# An antibody Fv against NAD(P)H-dependent oxidoreductase subunit E

The target was NAD(P)H-dependent oxidoreductase subunit E from a Bacillota bacterium, or possibly one domain of it: MAILMVSVCAGTSCHLLGNQAIVDVLENMPPSLQKQVKFGYTSCLGDCGEGPCVTIGDKVLKHASPERVLDMIKEELAAKK

The starting Fv, with heavy (HC) and light (LC) chains each numbered sequentially, was: VH: EVQLVESGGGLVQPGGSLRLSCAASGFTFSSYDMHWVRQAPGKGLEWVGWIKPKLRVTDYADSVKGRFTISADTSKNTAYLQMNSLRAEDTAVYYCARFDEPLDYWGQGTLVTVSS VL: DIQMTQSPSSLSASVGDRVTITCRASQDVNDRLAWYQQKPGKAPKLLIYSADSLESGVPSRFSGSGSGTDFTLTISSLQPEDFATYYCQQDLRFRDTFGQGTKVEIK

In silico complex, binder last:
């Protein structure tokens, strides 16, 4: 079973734009998602003016929100199936 | 055959710097995340950090953050660990390992000794 | 960070003995636990992933069990080549963490 890697940009601009709500969602995912997702933090990946930024697998999500992050995680996990 | 070969270890004085290399072969390097793990003499394994080469995503253990930098050159199938401001407690064998649910292949390690 | 505590720190056993090593996580890690074997002077080798899945090429005398916070590695009949140090590792969350190790000595 493949593990989907998720990284939340910890840059100052992304923090100010509200990356904590995204971290909270990742920490509270249902157990079935938790076992397929490994997450952490990373340095800013580019123009943080489009933050918060989150990498999901090999893709970058800009203007991230908790809902968009969860949706993309589910989409990427379904595509691996 | 998957192979990982570390190099660049040696003796260095406190405050010095070293760059370690992890040469990979036998797999599509850019498709896998790479980790660095170290082991002080007679001690257990300590995770150092990782990189996703495709996106240049990295993270580090608190003990090395700000002093160590992980990078990769996908054209050379090589990951690097740049170690700056070295301390005696950084003395260890340094391993690179490939992440594939979890660390399934490890290199042989390269010894870094930080001593006056 | 999630702390991993192994027990015992070391043990001595005879060839043929059943050996059990435990690993406790400070937080629920679901089934994201791996076991590694390390022989003196060598790199760690993956034995078990996802708590109970045997890595290809690993002898069937090795088995893993557990979920959540309590995990066990069992060697059903210890062989001379099993002299090594064993480590557990959680890989549910960065930053990855290892147990302190269990040294198995053959009498």
């Amino acid at each position: 079973m493949a593990i989907l890697m998720v990284s939340v940009c910890a840059g100052t601009s992304c923090h100010l734009l509200g990356n904590q709500a995204i971290v909270d969602v990742l920490e509270n995912m249902p157990p079935s998602l938790q076992k397929q997702v490994k997450f952490g933090y990373t340095s800013c990946l580019g123009d943080c003016g489009e933050g918060p930024c989150v990498t999901i697998g090999d893709k970058v999500l800009k203007h991230a929100s908790p809902e968009r992050v969860l949706d993309m995680i589910k989409e990427e996990l379904a595509a691996k199936k | 055959e998957v192979q990982l070969v570390e190099s660049g270890g040696g003796l260095v004085q406190p405050g010095g710097s070293l760059r370690l290399s992890c040469a990979a072969s036998g797999f599509t390097f850019s498709s896998y995340d790479m980790h660095w793990v170290r082991q002080a003499p007679g001690k257990g394994l300590e995770w150092v950090g990782w990189i996703k080469p495709k996106l240049r995503v990295t993270d580090y253990a608190d003990s090395v953050k700000g002093r160590f930098t992980i990078s990769a050159d996908t054209s050379k199938n090589t990951a690097y660990l740049q170690m700056n401001s070295l301390r005696a407690e950084d003395t260890a064998v340094y391993y690179c390992a490939r992440f594939d649910e979890p660390l399934d292949y490890w290199g042989q390690g390269t010894l870094v000794t930080v001593s006056s | 960070d999630i702390q991993m505590t192994q027990s015992p720190s070391s043990l001595s056993a005879s060839v043929g003995d059943r050996v059990t090593i435990t690993c406790r996580a400070s937080q629920d890690v679901n089934d994201r636990l791996a076991w590694y074997q390390q022989k003196p002077g060598k790199a760690p080798k993956l034995l078990i992933y996802s708590a109970d899945s045997l890595e290809s090429g690993v002898p069937s005398r090795f088995s893993g069990s557990g979920s959540g916070t309590d995990f066990t590695l069992t060697i059903s009949s210890l062989q001379p080549e099993d002299f090594a140090t064993y480590y557990c590792q959680q890989d549910l969350r960065f930053r990855d963490t290892f147990g302190q190790g269990t040294k198995v000595e053959i009498k």

All structures and binding outcomes described here were computed predictions, not measurements.

## Design 1: HC Phe99Tyr and LC Asn30Tyr

With HC Phe99Tyr and LC Asn30Tyr, the binder was predicted to bind more avidly than the starting Fv. The ring at HC 99 stayed against target Met5 but exchanged target Ile3 for Lys38. LC Tyr30 gave up a hydrogen bond to the backbone of target Pro31 and lay across Pro31, Gln34 and Lys35, while LC Asp91 gained a salt bridge to target Lys38. Neither mutation could be credited alone, and both entered the working design.

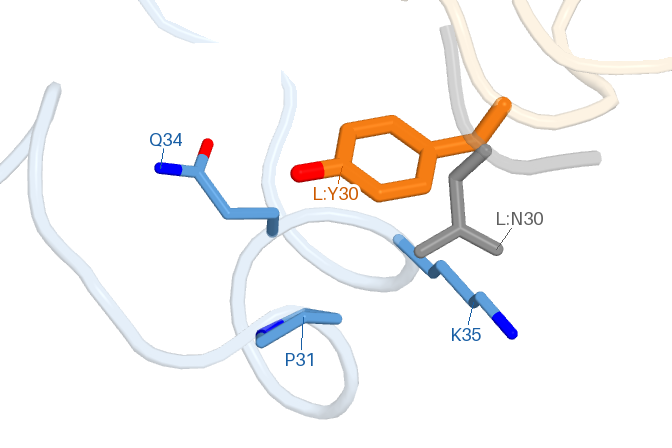
LC Asn30Tyr, with the old side chain gray, the new one orange, and target Pro31, Gln34 and Lys35 blue. Only one of the repeated predictions is pictured each time, with dashes for its possible hydrogen bonds; the text counts only contacts that most of the models share.

## Design 2: LC Asp96Leu

The LC Asp96Leu variant was compared with the working design, and its predicted binding was judged far worse. Aspartate had formed a salt bridge with target Lys38, which leucine scarcely reached. The bridge from HC Lys52 to target Asp58 also disappeared. Depriving an interfacial lysine of a counter-charge probably explained much of the loss, and LC Asp96 was retained.

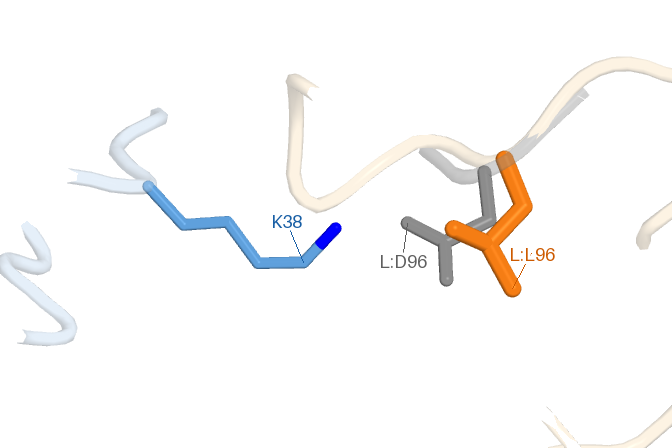
LC Asp96Leu beside target Lys38.

## Design 3: LC Phe94Ile

The LC Phe94Ile variant was modelled as a better binder than the working design. Like phenylalanine, isoleucine rested against target Met5, Lys38, Phe39 and Gly40 and shared a main-chain hydrogen bond with Phe39. Elsewhere, HC Asp33 came into contact with target Met5. The smaller, branched side chain may have let the surfaces settle together, although its own unchanged contacts did not explain the gain. The mutation was carried forward.

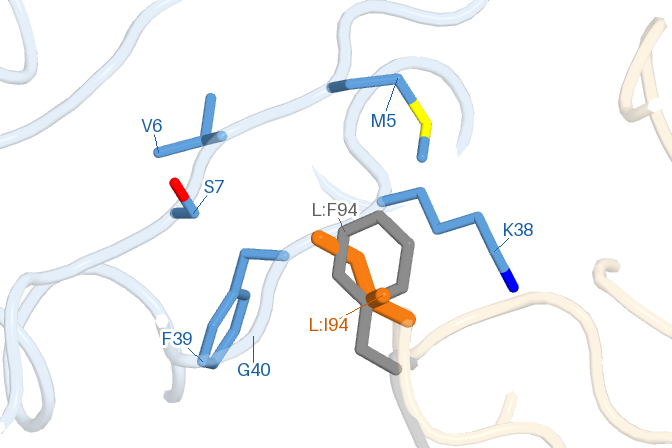
LC Phe94Ile among target Met5, Lys38, Phe39 and Gly40.

## Design 4: HC Val57Leu and HC Tyr99Asn

HC Val57Leu and HC Tyr99Asn together rendered the binder less potent in predicted binding. Leucine kept the contacts with target Thr42 and Leu45 and added Thr55. At HC 99, tyrosine had covered target Ile3, Met5 and Lys38 in the working design, whereas asparagine only grazed Met5 and Lys38. Loss of the ring seemed the likelier cause, but the mutations were not separated. Neither was kept.

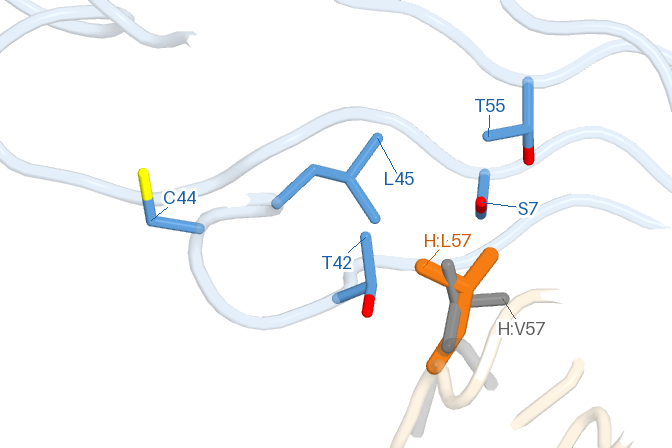
HC Val57Leu near target Thr42, Leu45 and Thr55.

## Design 5: HC Lys52Asn

In this binder, HC Lys52Asn reduced computed binding. The salt bridge to target Asp58 gave way to hydrogen bonds with Asp58 and the backbone of target Gly57. Neutral hydrogen bonds apparently could not replace a complementary charge beside this carboxylate, and the lysine stayed.

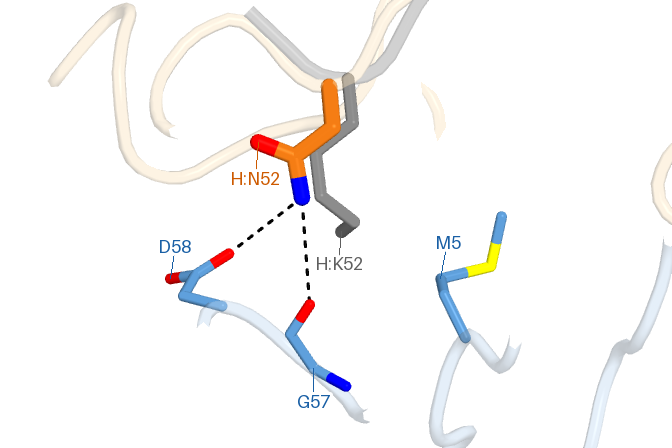
HC Lys52Asn with target Met5, Gly57 and Asp58.

## Design 6: LC Tyr30Phe and LC Asp91Glu

With LC Tyr30Phe and LC Asp91Glu, the binder was expected to bind much as before. Phenylalanine preserved the packing against target Pro31 and Gln34 and also reached Lys35. Glutamate kept both the backbone hydrogen bond and the salt bridge to target Lys38. The result suggested that the tyrosine hydroxyl was dispensable, though opposing effects could have cancelled. The working design was left unchanged.

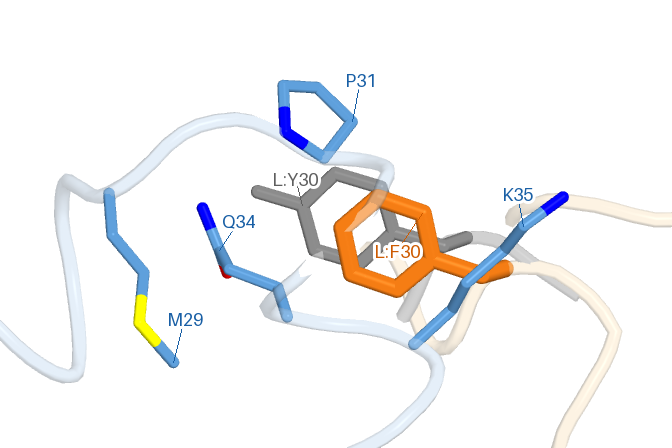
LC Tyr30Phe alongside target Pro31, Gln34 and Lys35.

## Design 7: LC Leu92Gly

Set against the working design, the LC Leu92Gly variant was judged much poorer in modelled binding. Leucine had leaned on target Gln34 while its backbone paired with that of target Phe39. Glycine kept neither interaction and merely brushed target Val37, Lys38 and Phe39. Since glycine can make the same main-chain bond, the leucine side chain probably helped hold the loop in position. The mutation was dropped.

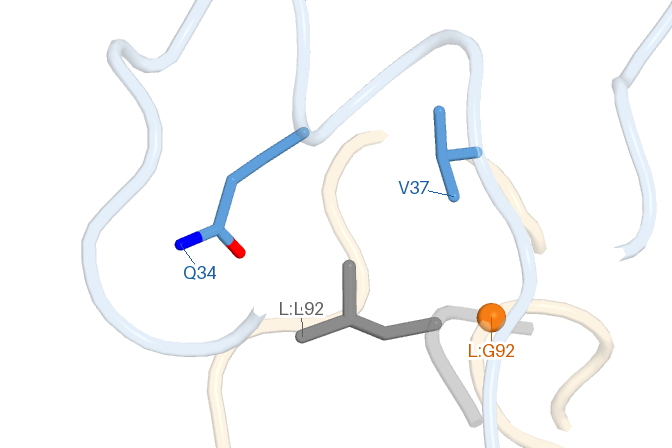
LC Leu92Gly near target Gln34 and Val37.

## Design 8: LC Asp31Trp

The LC Asp31Trp variant was predicted to be a worse binder than the working design. Both side chains lay against target Lys35, so the contacts offered no clear explanation. Aspartate had formed a salt bridge with that lysine in the starting Fv and may still have supplied an attraction that the neutral indole lacked. LC Asp31 was kept.

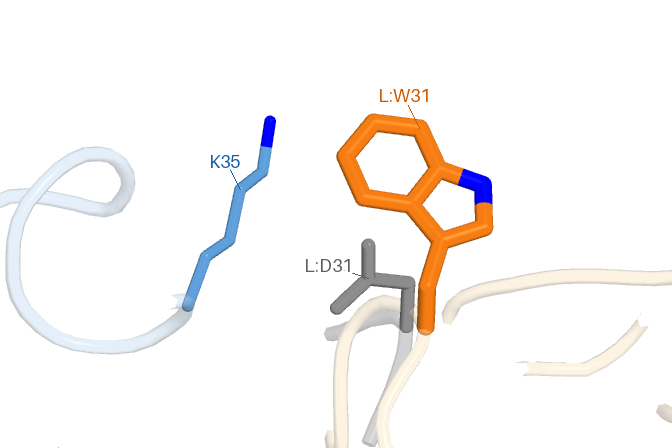
LC Asp31Trp next to target Lys35.

## Design 9: HC Leu55His

HC Leu55His rendered the Fv a weaker binder in the prediction. Histidine kept the packing against target Asp58 and Val60 and added a hydrogen bond to the Asp58 backbone, but lost touch with target Thr55. HC Lys52 and HC Lys54 also lost their salt bridges to target Asp58. The new bond appeared to be poor compensation, and leucine remained.

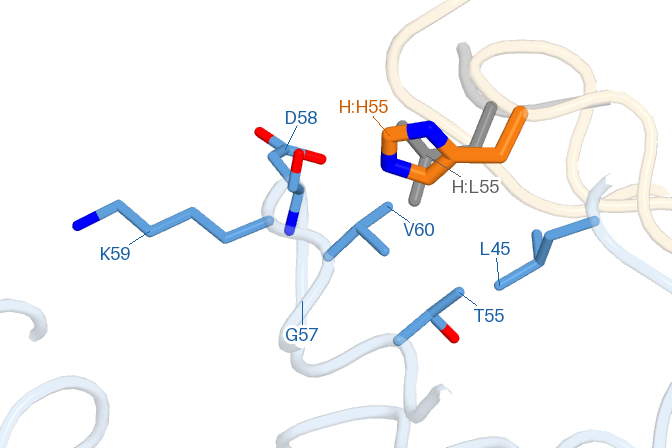
HC Leu55His among target Thr55, Asp58 and Val60.

## Design 10: HC Tyr99Trp

In this binder, HC Tyr99Trp did not appreciably alter predicted binding. Tryptophan covered target Ile3, Met5 and Lys38, just as tyrosine had. Either ring seemed adequate for this patch of nonpolar side chains and lysine methylenes, with no evident reward for extra bulk. The working design kept tyrosine.

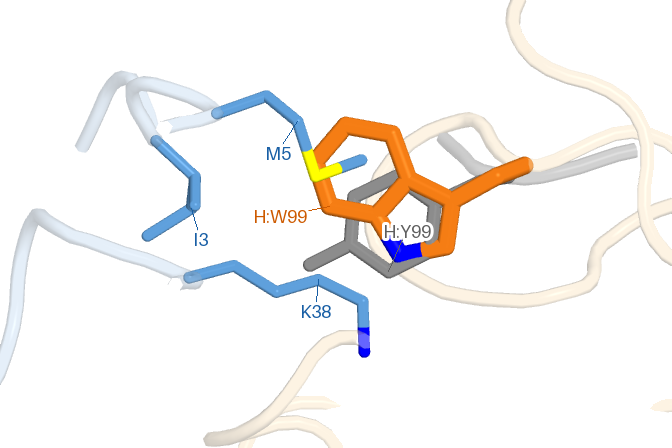
HC Tyr99Trp with target Ile3, Met5 and Lys38.

## Design 11: LC Asp91Glu

With LC Asp91Glu alone, the binder was expected to hold the target about as avidly as before. The backbone hydrogen bond to target Lys38 persisted, but this time the salt bridge was absent. That ion pair therefore seemed less important than the one made by LC Asp96. The mutation was not adopted.

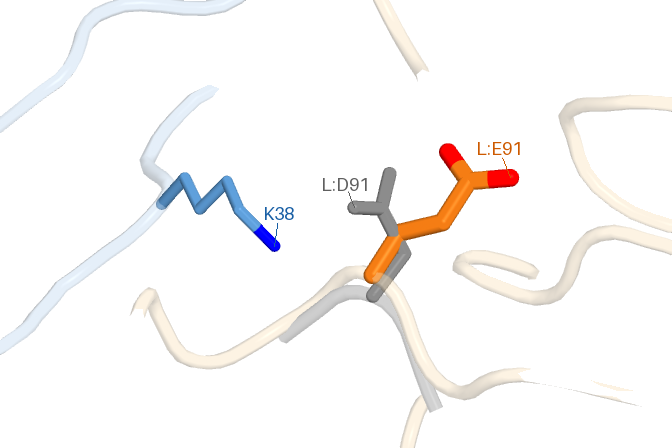
LC Asp91Glu beside target Lys38.

## Design 12: HC Pro102Ala

The HC Pro102Ala variant was weighed against the working design, and its computed binding was judged better. Neither residue made lasting contact with the target. However, HC Trp50 gained packing against target Met5 and Ser7, and HC Lys52 gained a hydrogen bond to the backbone of target Gly57. Removing proline's constraint from CDR-H3 may have acted indirectly, letting other parts of the binding surface adjust. Alanine joined the working design.

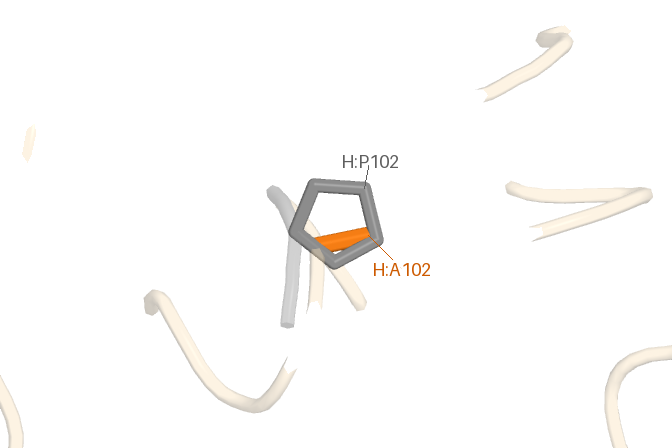
HC Pro102Ala, with no target residue close enough to be drawn.

## Design 13: LC Leu92Glu and LC Arg93Tyr

The variant bearing LC Leu92Glu and LC Arg93Tyr was modelled as a far worse binder than the working design. Previously, LC Leu92 had touched target Gln34 and LC Arg93 had rested on target Phe39, with backbone hydrogen bonds tying this segment to target Lys38 and Phe39. The variant could not be placed reliably on the target, so its contacts were unknown and neither mutation could be singled out. Both were discarded.

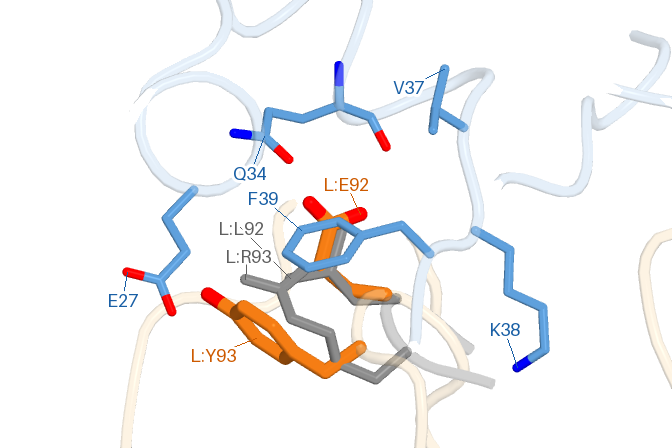
LC Leu92Glu and LC Arg93Tyr laid onto the earlier design's pose, near target Gln34, Lys38 and Phe39.

## Design 14: HC Tyr99Arg

HC Tyr99Arg rendered the binder far less potent in predicted binding. Arginine still reached target Met5 and Lys38, but lost Ile3 and brought a positive charge close to that lysine. Repulsion probably compounded the loss of aromatic packing, consistent with the tolerance for tryptophan here. Tyrosine was retained.

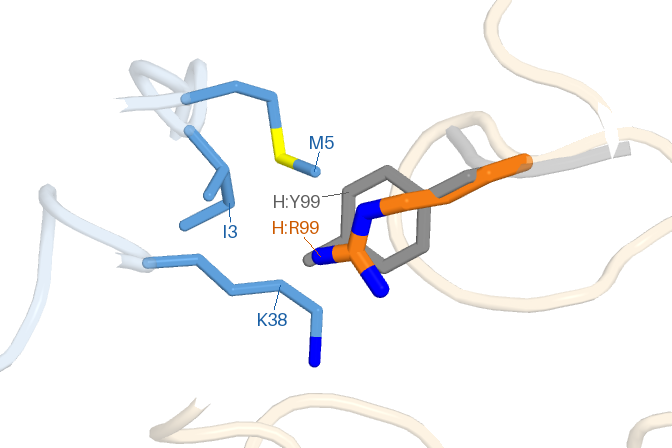
HC Tyr99Arg near target Ile3, Met5 and Lys38.

## Design 15: LC Tyr30Arg

In this binder, LC Tyr30Arg sharply reduced modelled binding. Arginine touched and hydrogen-bonded to target Gln34 but no longer covered Pro31. LC Leu92 also lost its contact with target Gln34, and LC Asp91 its backbone hydrogen bond to target Lys38. An aromatic face, whether tyrosine or phenylalanine, probably suited the proline ring better than a flexible, charged chain. The mutation was rejected.

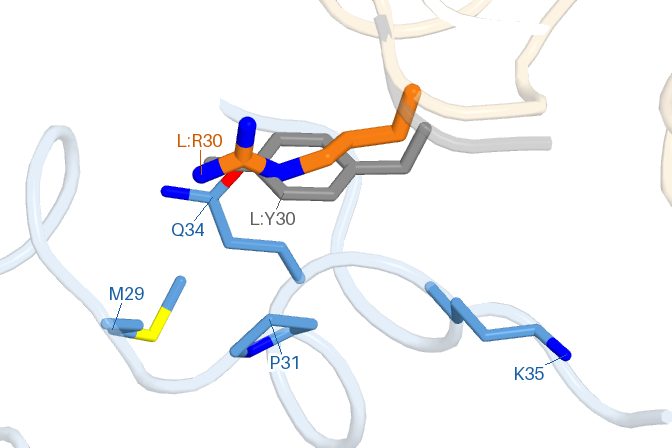
LC Tyr30Arg alongside target Pro31, Gln34 and Lys35.

## The final design

Design 12 was the best overall and was predicted to bind far better than the starting Fv. It combined HC Phe99Tyr, HC Pro102Ala, LC Asn30Tyr and LC Phe94Ile.

Its sequence was: VH: EVQLVESGGGLVQPGGSLRLSCAASGFTFSSYDMHWVRQAPGKGLEWVGWIKPKLRVTDYADSVKGRFTISADTSKNTAYLQMNSLRAEDTAVYYCARYDEALDYWGQGTLVTVSS VL: DIQMTQSPSSLSASVGDRVTITCRASQDVYDRLAWYQQKPGKAPKLLIYSADSLESGVPSRFSGSGSGTDFTLTISSLQPEDFATYYCQQDLRIRDTFGQGTKVEIK

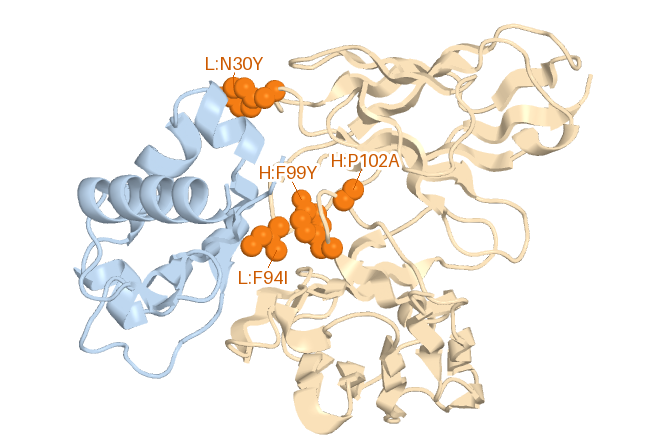
The final complex, with the target pale blue, the binder pale orange and the side chains that differed from the start as orange spheres.

## What the target wanted from a binder

The predictions favored an interface built around target Met5 and the strand bearing Lys38 and Phe39. LC Leu92 and LC Ile94 combined nonpolar packing with main-chain bonds to that strand, and isoleucine outperformed phenylalanine at LC 94. Target Lys38 was best served by a carboxylate at LC 96, while either acidic residue sufficed at LC 91. Target Ile3, Met5 and Lys38 called for an aromatic ring at HC 99, with tyrosine and tryptophan about equal.

On the flanks, the predictions favored a ring at LC 30 against target Pro31, and aspartate over tryptophan at LC 31 beside target Lys35. Around target Asp58, they preferred a positive charge at HC 52 and leucine at HC 55. Away from direct contact, alanine was better than proline at HC 102.

The changes to avoid most were those with the largest predicted losses: leucine in place of LC Asp96, arginine at HC 99 or LC 30, glycine at LC 92, and the pairing of LC Leu92Glu with LC Arg93Tyr. New hydrogen bonds repeatedly failed to make up for lost packing or charge pairing.